Biochemist: The surface of the target, p77, that this binder covers is mixed: leucines and lysines on helices, a run of loop with small and greasy residues, and further loops carrying charged and aromatic side chains. The binder is a minibinder of 82 residues. Here are the two sequences we start from.
Target, p77: MTEGQWCITKDNDDWMSAPGFDSKEEAVALAPKLLLLSSSQKFWVGRAVQAASHLGADLVSDALENHASDEGPDGCDGSNLTTEAHAELEALLDAWAKKHDVRPLWFDIEEEEEHVAPALHLFVDDDGNAYAARDLDHAKELWTADTGQPAEEAGDWQSIPDEREITIRDDEGTVTKRAGDWANEAFEPGCIGGDNY
Starting binder: SKREKEYLTEEEKEEVKEDLYTIYLFLRKLSSEGYKDVKEYLQKQIANIYNNLDKMSKYEIIQEKDNLMEIMRNLKKKGLGF

Modelled complex:
Amino acid sequence: MTEGQWCITKDNDDWMSAPGFDSKEEAVALAPKLLLLSSSQKFWVGRAVQAASHLGADLVSDALENHASDEGPDGCDGSNLTTEAHAELEALLDAWAKKHDVRPLWFDIEEEEEHVAPALHLFVDDDGNAYAARDLDHAKELWTADTGQPAEEAGDWQSIPDEREITIRDDEGTVTKRAGDWANEAFEPGCIGGDNY
Amino acid sequence: SKREKEYLTEEEKEEVKEDLYTIYLFLRKLSSEGYKDVKEYLQKQIANIYNNLDKMSKYEIIQEKDNLMEIMRNLKKKGLGF
Repeated sequence: MTEGQWCITKDNDDWMSAPGFDSKEEAVALAPKLLLLSSSQKFWVGRAVQAASHLGADLVSDALENHASDEGPDGCDGSNLTTEAHAELEALLDAWAKKHDVRPLWFDIEEEEEHVAPALHLFVDDDGNAYAARDLDHAKELWTADTGQPAEEAGDWQSIPDEREITIRDDEGTVTKRAGDWANEAFEPGCIGGDNY
Repeated sequence: SKREKEYLTEEEKEEVKEDLYTIYLFLRKLSSEGYKDVKEYLQKQIANIYNNLDKMSKYEIIQEKDNLMEIMRNLKKKGLGF
């Protein structure tokens, strides 16, 4: 990850080890797949900025002030550090840090944006298999991954209105729910069952 | 406590290369058209680490490699790549 790249997360309080992207648009587009987001799950994108270095003349002046506060008379100034001396030390510390590549090893996140993963819907292939997917093209892609066949072999698909009741058989029997509920309860995009709709 | 900037030893580079190769093999199996953009992104990240094993710090390489390994494991849990 480099400065100016965009990061993604499912938890705005945890940006550690986030992947980097060259554009915000790429980050938003790839986040649902990379984070394995459920239907309508919240996620965030944000821009990586190199953490501010605290290595500067203020570290020295603050330390002198703290020393005076801890051990000096009440109201004592921390030092006789002049504006000119402070500026000189700032320049020396900056040059030293650049020469030796002394810098924070982490990034801060700026320009955070909250996004919502695409809603999933139900699509049924020619053989009666139900897929939870963003749209019909996505359902066909999932089918291709499952079957190993090219998308043009997918046959006739049905986009199922969210309010339609759909029955799916599992190992413990048959369950009937609204298509939208099936899609929302799918942990991820993919086949959720087949036959006996 | 003092920190030193570390680079990978030759043994550590070989361990990283083994992990990158594992991810590479997974990506070859990731053939879905709906994951083509994910595959291309991950291939680019692997190449970046591999080509910069001598130039990136040990911390940077391990962090990025571990992130890619977690992404692979999550995609495997979804049945992708098998």
What holds them together at the outset?

Structural biologist: Mostly the binder's helices 2 and 3. Binder Tyr41 lies against the target's Pro19, Gly20, Phe21, Leu30 and Leu34, binder Asp37 forms a salt bridge with the target's Lys33, and binder Lys78 forms one with the target's Glu188. Keep in mind that the structures and every verdict on binding here are computed; none of it has been measured.

Biochemist: Round one puts proline in place of Val38, in helix 2. Is there a predicted binding penalty?

Structural biologist: Yes, a plain one, so the parent sequence stays as it is. Val38 rests on the target's Lys33 and Leu34, whereas the model can't settle on a position for Pro38. Proline is rigid and often disturbs helices, which may be why.

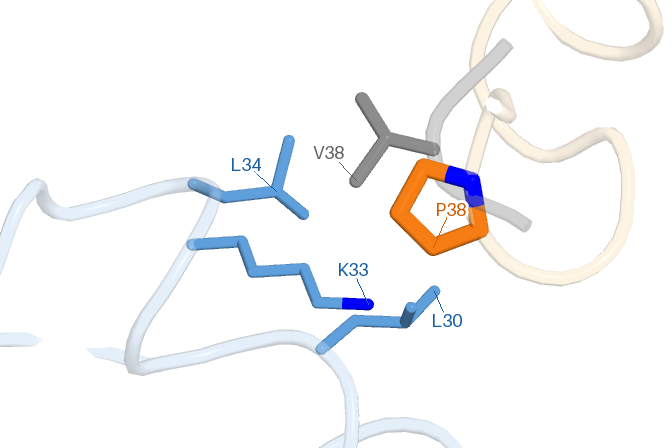
Proline in place of Val38, laid onto the earlier design's pose, with the old side chain gray, the new one orange and the target's Leu30, Lys33 and Leu34 blue. Throughout, dashed lines are the polar contacts of just the one model drawn; only those that persist from model to model count as bonds in the text.

Biochemist: Next, methionine in place of Lys5, in the loop near the binder's start. In what direction, if any, should that move binding?

Structural biologist: No clear direction; predicted binding stays about level, and the parent sequence is kept. Lys5 sits near the target's Arg103, and both are positively charged. Met5 only brushes Arg103 and Leu105. Perhaps easing the repulsion counts for little when so little contact replaces it.

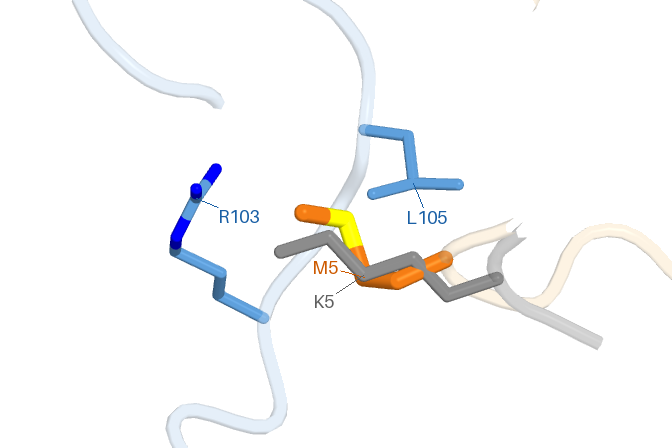
Methionine in place of Lys5, with the target's Arg103 and Leu105.

Biochemist: Round three puts tryptophan in place of Leu75, in helix 3. Is the variant a predicted upgrade or a downgrade?

Structural biologist: An upgrade, and it becomes the new parent sequence. Leu75 makes only slight contact with the target's Lys33 and Leu36. The Trp75 side chain lies against Leu34 and Leu36 and hydrogen-bonds to the backbone of Lys33 and Leu34. Nearby, binder Leu42 now reaches Leu34, while binder Tyr35 leaves Lys33 for the target's His138. A broad aromatic side chain probably covers this leucine patch better than leucine does.

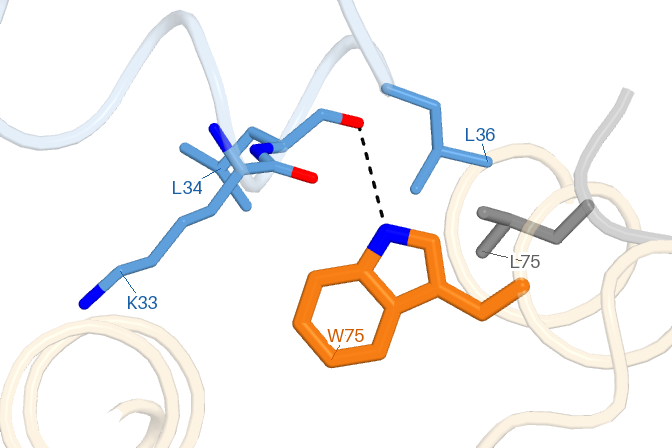
Tryptophan in place of Leu75, with the target's Lys33, Leu34 and Leu36.

Biochemist: Now glutamate in place of Gly34, in the loop before helix 2. Would you expect it to mature affinity?

Structural biologist: Yes, it is predicted to, and it is carried forward. Gly34 offers only a hydrogen bond from its backbone to the target's Lys33. Glu34 keeps that and adds a side chain that lies along Lys33 and Pro189, forms salt bridges with Lys33 and Arg134, and hydrogen-bonds to His138. Tyr35 gives up its own hydrogen bond to His138 and returns to Lys33. A negative charge plausibly suits this positively charged corner.

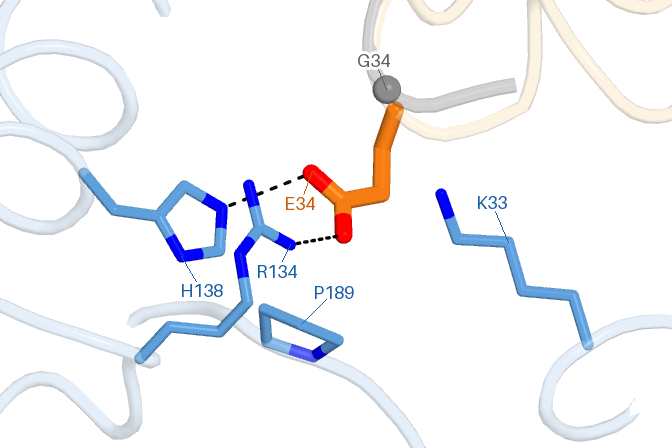
Glutamate in place of Gly34, with the target's Lys33, Arg134, His138 and Pro189.

Biochemist: The next round makes two changes together: threonine in place of Ser57, in a loop, and alanine in place of Asn67, in helix 3. Do they impair predicted binding?

Structural biologist: No, the pair is predicted to improve it, and both enter the parent sequence. Residue 57 has no lasting contact with the target before or after. Asn67 lies against the target's Ser17, and Ala67 against Ala18. Binder Gln45 also comes to rest on Pro19. A small nonpolar side chain may fit this loop well, but the changes were never separated, so neither can claim the gain.

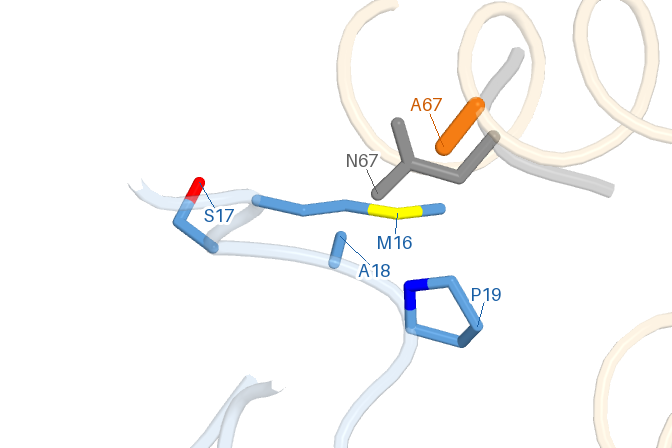
Alanine in place of Asn67, with the target's Met16, Ser17, Ala18 and Pro19.

Biochemist: Glutamate in place of Gln63, in helix 3. Any predicted penalty?

Structural biologist: None, and no bonus either; the parent sequence stands. Gln63 hydrogen-bonds to the target's Ser17, while Glu63 lies against Met16 instead. Binder Tyr41 also loses its contact with Pro19. One modest contact seems to have been swapped for another.

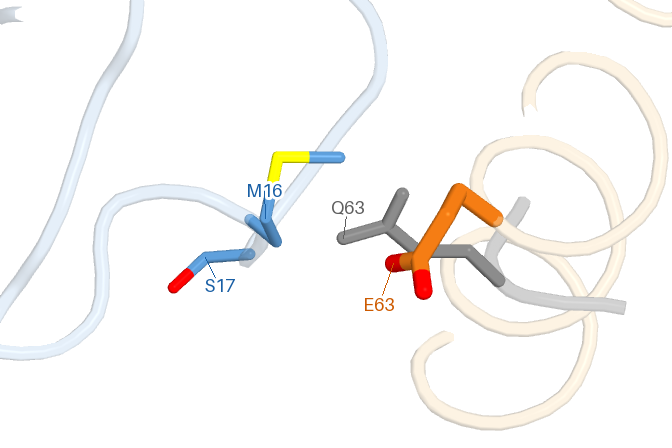
Glutamate in place of Gln63, with the target's Met16 and Ser17.

Biochemist: One turn along the same helix, tyrosine in place of Glu64. Which way does predicted binding move?

Structural biologist: Downward, so the change is dropped. Both side chains lie against the target's Ala18, but only Glu64 hydrogen-bonds to the backbone of Met1. Farther off, the salt bridge from Glu34 to Lys33 goes, as does Gln45's contact with Pro19. Tyrosine's extra bulk apparently doesn't repay the lost polar contact.

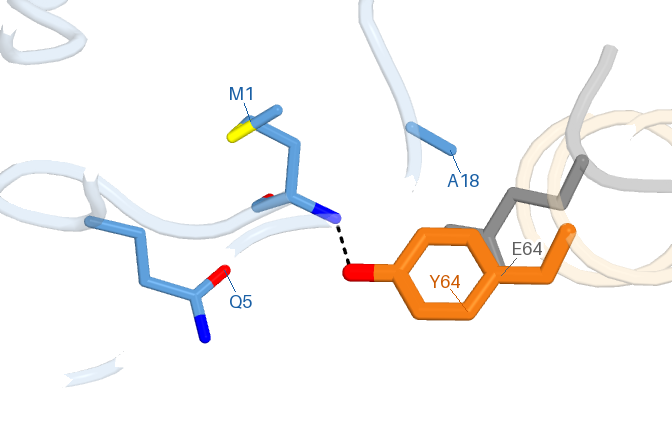
Tyrosine in place of Glu64, with the target's Met1, Gln5 and Ala18.

Biochemist: Back to position 75, with glutamine in place of Trp75. An upgrade or a downgrade?

Structural biologist: A downgrade, and a large one by prediction; Trp75 stays. Gln75 keeps the hydrogen bond to the backbone of the target's Lys33 and still lies on Leu36, but it loses Leu34. Binder Val38 also lets go of Leu30, and Gln45 of Pro19. Since the hydrogen bond survives, the missing aromatic surface is the likelier cause.

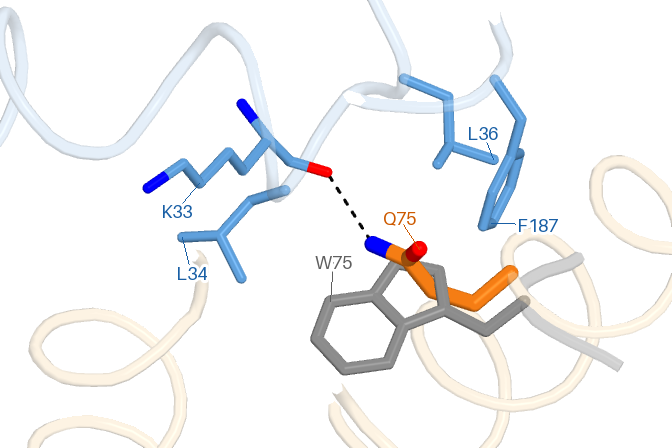
Glutamine in place of Trp75, with the target's Lys33, Leu34, Leu36 and Phe187.

Biochemist: Next door, tyrosine in place of Asn74. Would that count as affinity-maturing?

Structural biologist: No, it is predicted to erode affinity, and the parent sequence is unchanged. At the site itself things look richer: Asn74 hardly meets the target's Leu36, while Tyr74 lies on it and hydrogen-bonds to Lys10. But Trp75 loses its hydrogen bond to the backbone of Lys33, and Gln45 its contact with Pro19. The larger side chain may be disturbing its neighbor.

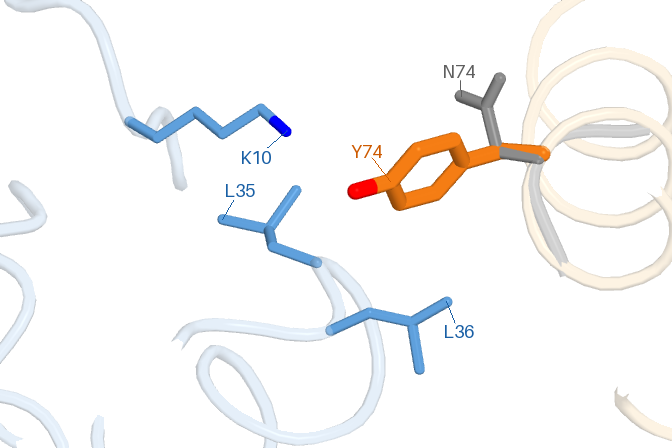
Tyrosine in place of Asn74, with the target's Lys10, Leu35 and Leu36.

Biochemist: Another pair: lysine in place of Asp37, in helix 2, and phenylalanine in place of Glu64, in helix 3. Is predicted binding impaired?

Structural biologist: Yes, it is, and neither change is kept. Asp37 lies against the target's Leu30, which Lys37 scarcely reaches. Phe64 moves onto Pro19, giving up Ala18 and the hydrogen bond to the backbone of Met1. Glu34's backbone hydrogen bond to Lys33 and Tyr41's contact with Leu34 disappear too. Placing a lysine near the target's Lys33 looks unhelpful, but the pair can't be divided into separate costs.

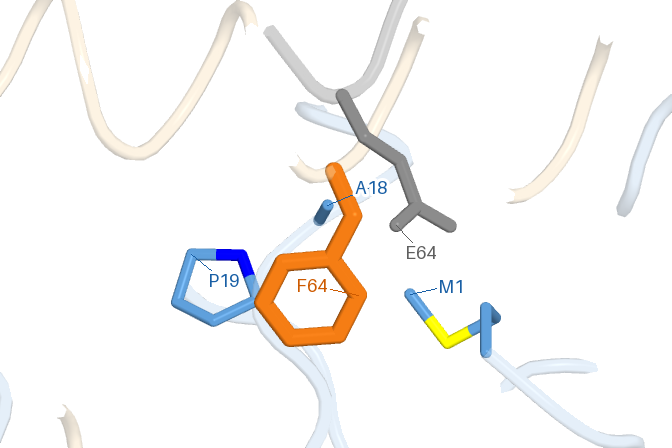
Phenylalanine in place of Glu64, with the target's Met1, Ala18 and Pro19.

Biochemist: Aspartate in place of Gln45, in helix 2. Any predicted penalty there?

Structural biologist: Yes, a penalty, so Gln45 remains. Either side chain lies against the target's Pro19, so the site itself doesn't explain the result. The visible shift is at binder Tyr41, which leaves Pro19, Leu34 and the backbone of Gly20 and turns to Glu26. Losing that central tyrosine's usual contacts is a possible reason.

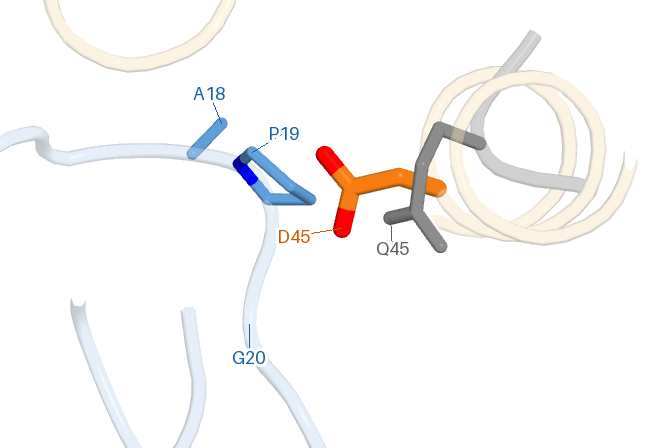
Aspartate in place of Gln45, with the target's Ala18, Pro19 and Gly20.

Biochemist: Toward the end of helix 3, aspartate in place of Lys78. In what direction does that take binding?

Structural biologist: Downward, by prediction, and the parent sequence holds. The contacts don't show why: both side chains rest on the target's Leu36 and Phe187. Charge is a reasonable suspect, because the target's Glu188 is close by and paired with Lys78 in the starting design. Aspartate would tend to repel it.

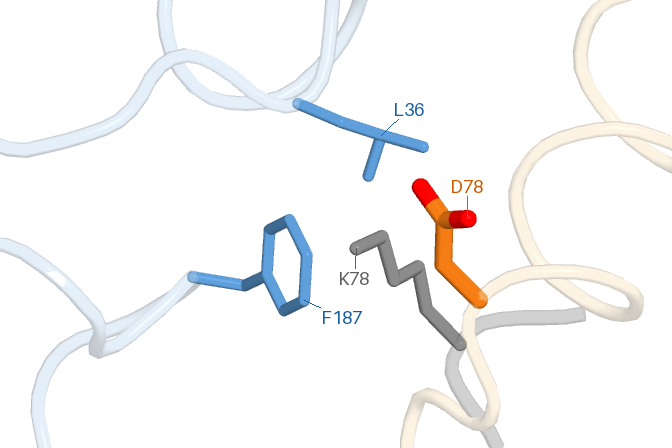
Aspartate in place of Lys78, with the target's Leu36 and Phe187.

Biochemist: Two loop changes at once: asparagine in place of Lys5 and phenylalanine in place of Tyr35. Upgrade or downgrade?

Structural biologist: Neither; it is a predicted sideways move, and the parent sequence stays. Lys5 has only a faint contact with the target's Asp101, and Asn5 has none that lasts. Tyr35 and Phe35 both lie on Lys33 and Glu188, but only tyrosine hydrogen-bonds to Glu188. The aromatic ring may matter more here than that hydrogen bond.

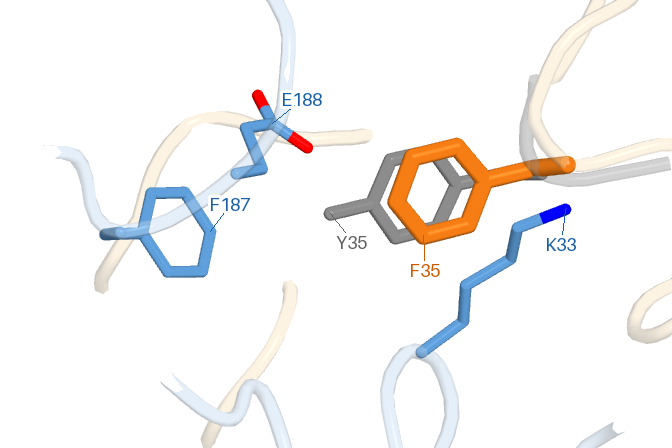
Phenylalanine in place of Tyr35, with the target's Lys33, Phe187 and Glu188.

Biochemist: In the middle of helix 3, lysine in place of Ile71. Does it mature affinity?

Structural biologist: No, it is predicted to erode affinity badly, and Ile71 is retained. Ile71 lies against the target's Leu34, while the model finds no dependable placement for Lys71. A charged side chain is probably a poor match for such a nonpolar spot.

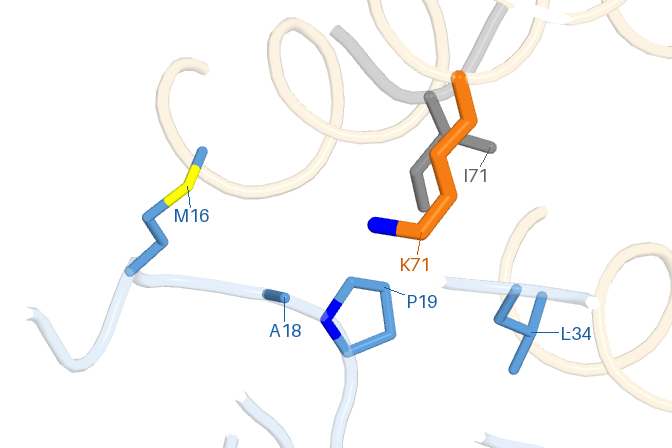
Lysine in place of Ile71, with the target's Met16, Ala18, Pro19 and Leu34.

Biochemist: Near the binder's start, asparagine in place of Arg3 and asparagine in place of Glu6, made together. Do they impair predicted binding?

Structural biologist: No, they are predicted to improve it, and both join the parent sequence. Arg3 and Glu6 have no lasting contact with the target. Asn3 hydrogen-bonds to the backbone of His100 and lies against Asp101. Asn6 hydrogen-bonds to both the backbone and side chain of Asp101 and touches Leu105. Binder Tyr59 and Glu60 also settle on Trp106 and Phe107. Short, neutral, polar side chains seem to suit this loop, though the credit is shared.

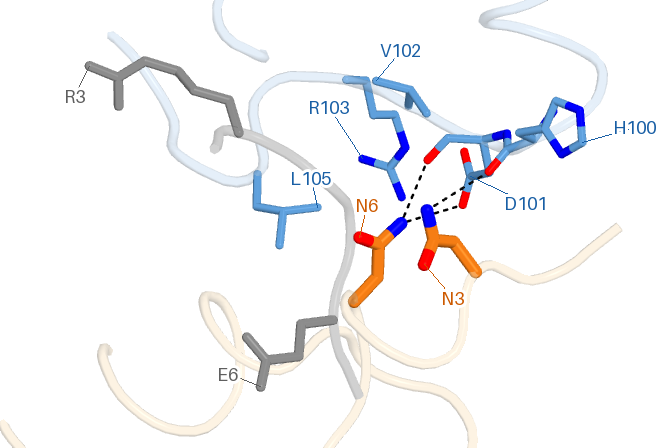
Asparagine in place of Arg3 and of Glu6, with the target's His100, Asp101, Val102, Arg103 and Leu105.

Biochemist: With that new parent sequence, glutamate in place of Gln63 comes up again. Any penalty this time?

Structural biologist: None predicted, and no bonus; Gln63 stays. It now touches the target's Met1 and Met16, and Glu63 keeps only Met16. Losing the Met1 contact seems to matter little.

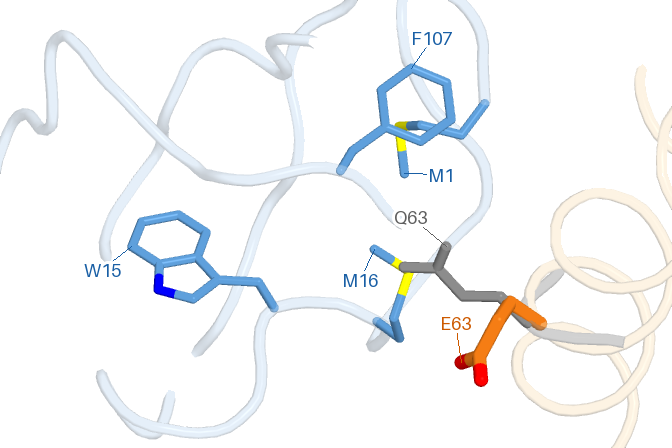
Glutamate in place of Gln63 in the newer parent sequence, with the target's Met1, Trp15, Met16 and Phe107.

Biochemist: And the same glutamate in place of Gln63, joined by aspartate in place of Tyr21, in helix 1? Which way?

Structural biologist: Neither way; predicted binding stays about level, and the parent sequence is kept. Residue 21 has no lasting contact with the target in either form, and Glu63 again keeps Met16 but not Met1. With residue 21 away from the interface, a flat result is unsurprising.

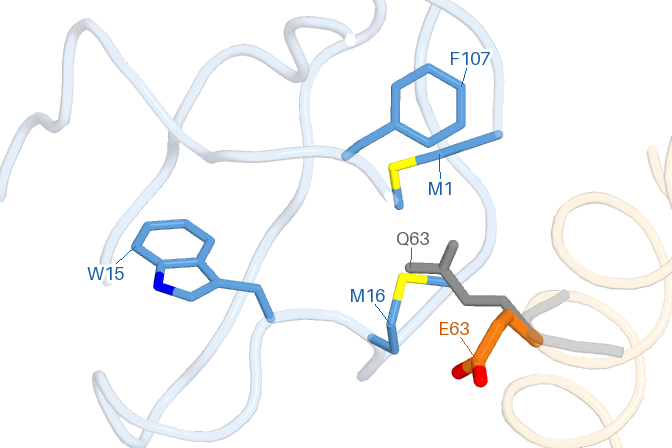
Glutamate in place of Gln63, from the variant that also has aspartate in place of Tyr21, with the target's Met1, Trp15, Met16 and Phe107.

Biochemist: So which design stands at the end?

Structural biologist: The one carrying Asn3, Asn6, Glu34, Thr57, Ala67 and Trp75. It is predicted to bind far better than the starting design, though whether it binds in reality is unknown.
Final binder: SKNEKNYLTEEEKEEVKEDLYTIYLFLRKLSSEEYKDVKEYLQKQIANIYNNLDKMTKYEIIQEKDALMEIMRNWKKKGLGF

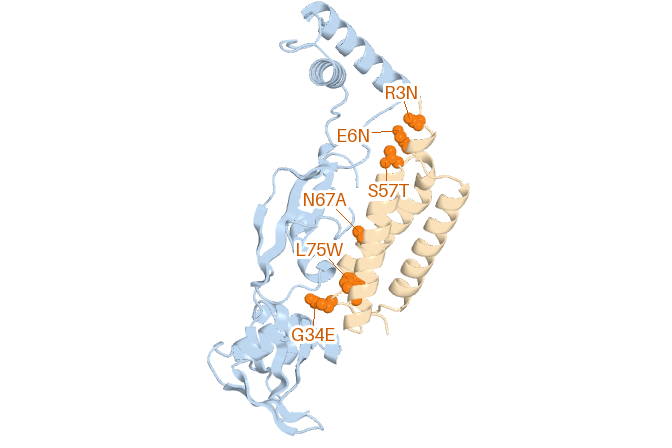
The whole final complex, with the target pale blue, the binder pale orange, and the side chains that differ from the start shown as orange spheres.

Biochemist: What, then, does this target want from a binder?

Structural biologist: The predictions favor a nonpolar core on helices 2 and 3, facing the target's Leu30, Leu34 and Leu36. Position 75 wants a large aromatic: tryptophan beats leucine, and glutamine does far worse. Position 71 wants something greasy like isoleucine, not lysine. Val38 should not become proline, and Tyr41, never changed itself, touches more of the target than most.

Around that core, polar groups need the right partner. Glu64 is worth keeping for the backbone of Met1; tyrosine does worse there, and so does phenylalanine, though that came with Lys37. Glutamate at 34 suits the neighborhood of Lys33, even though its salt bridges are absent from the final model and only its other contacts with Lys33 and Pro189 remain. Lysine is preferred to aspartate at 78, and glutamine to aspartate at 45. Asparagines at 3 and 6 suit the loop around Asp101, and alanine at 67 suits the one around Ala18, but those gains came from paired changes.

Positions 5, 35 and 63 look forgiving of the substitutions tried. What to avoid is a charge set against leucines or against a like charge, and added bulk beside Trp75: tyrosine at 74 gains contacts of its own and is still predicted to weaken binding.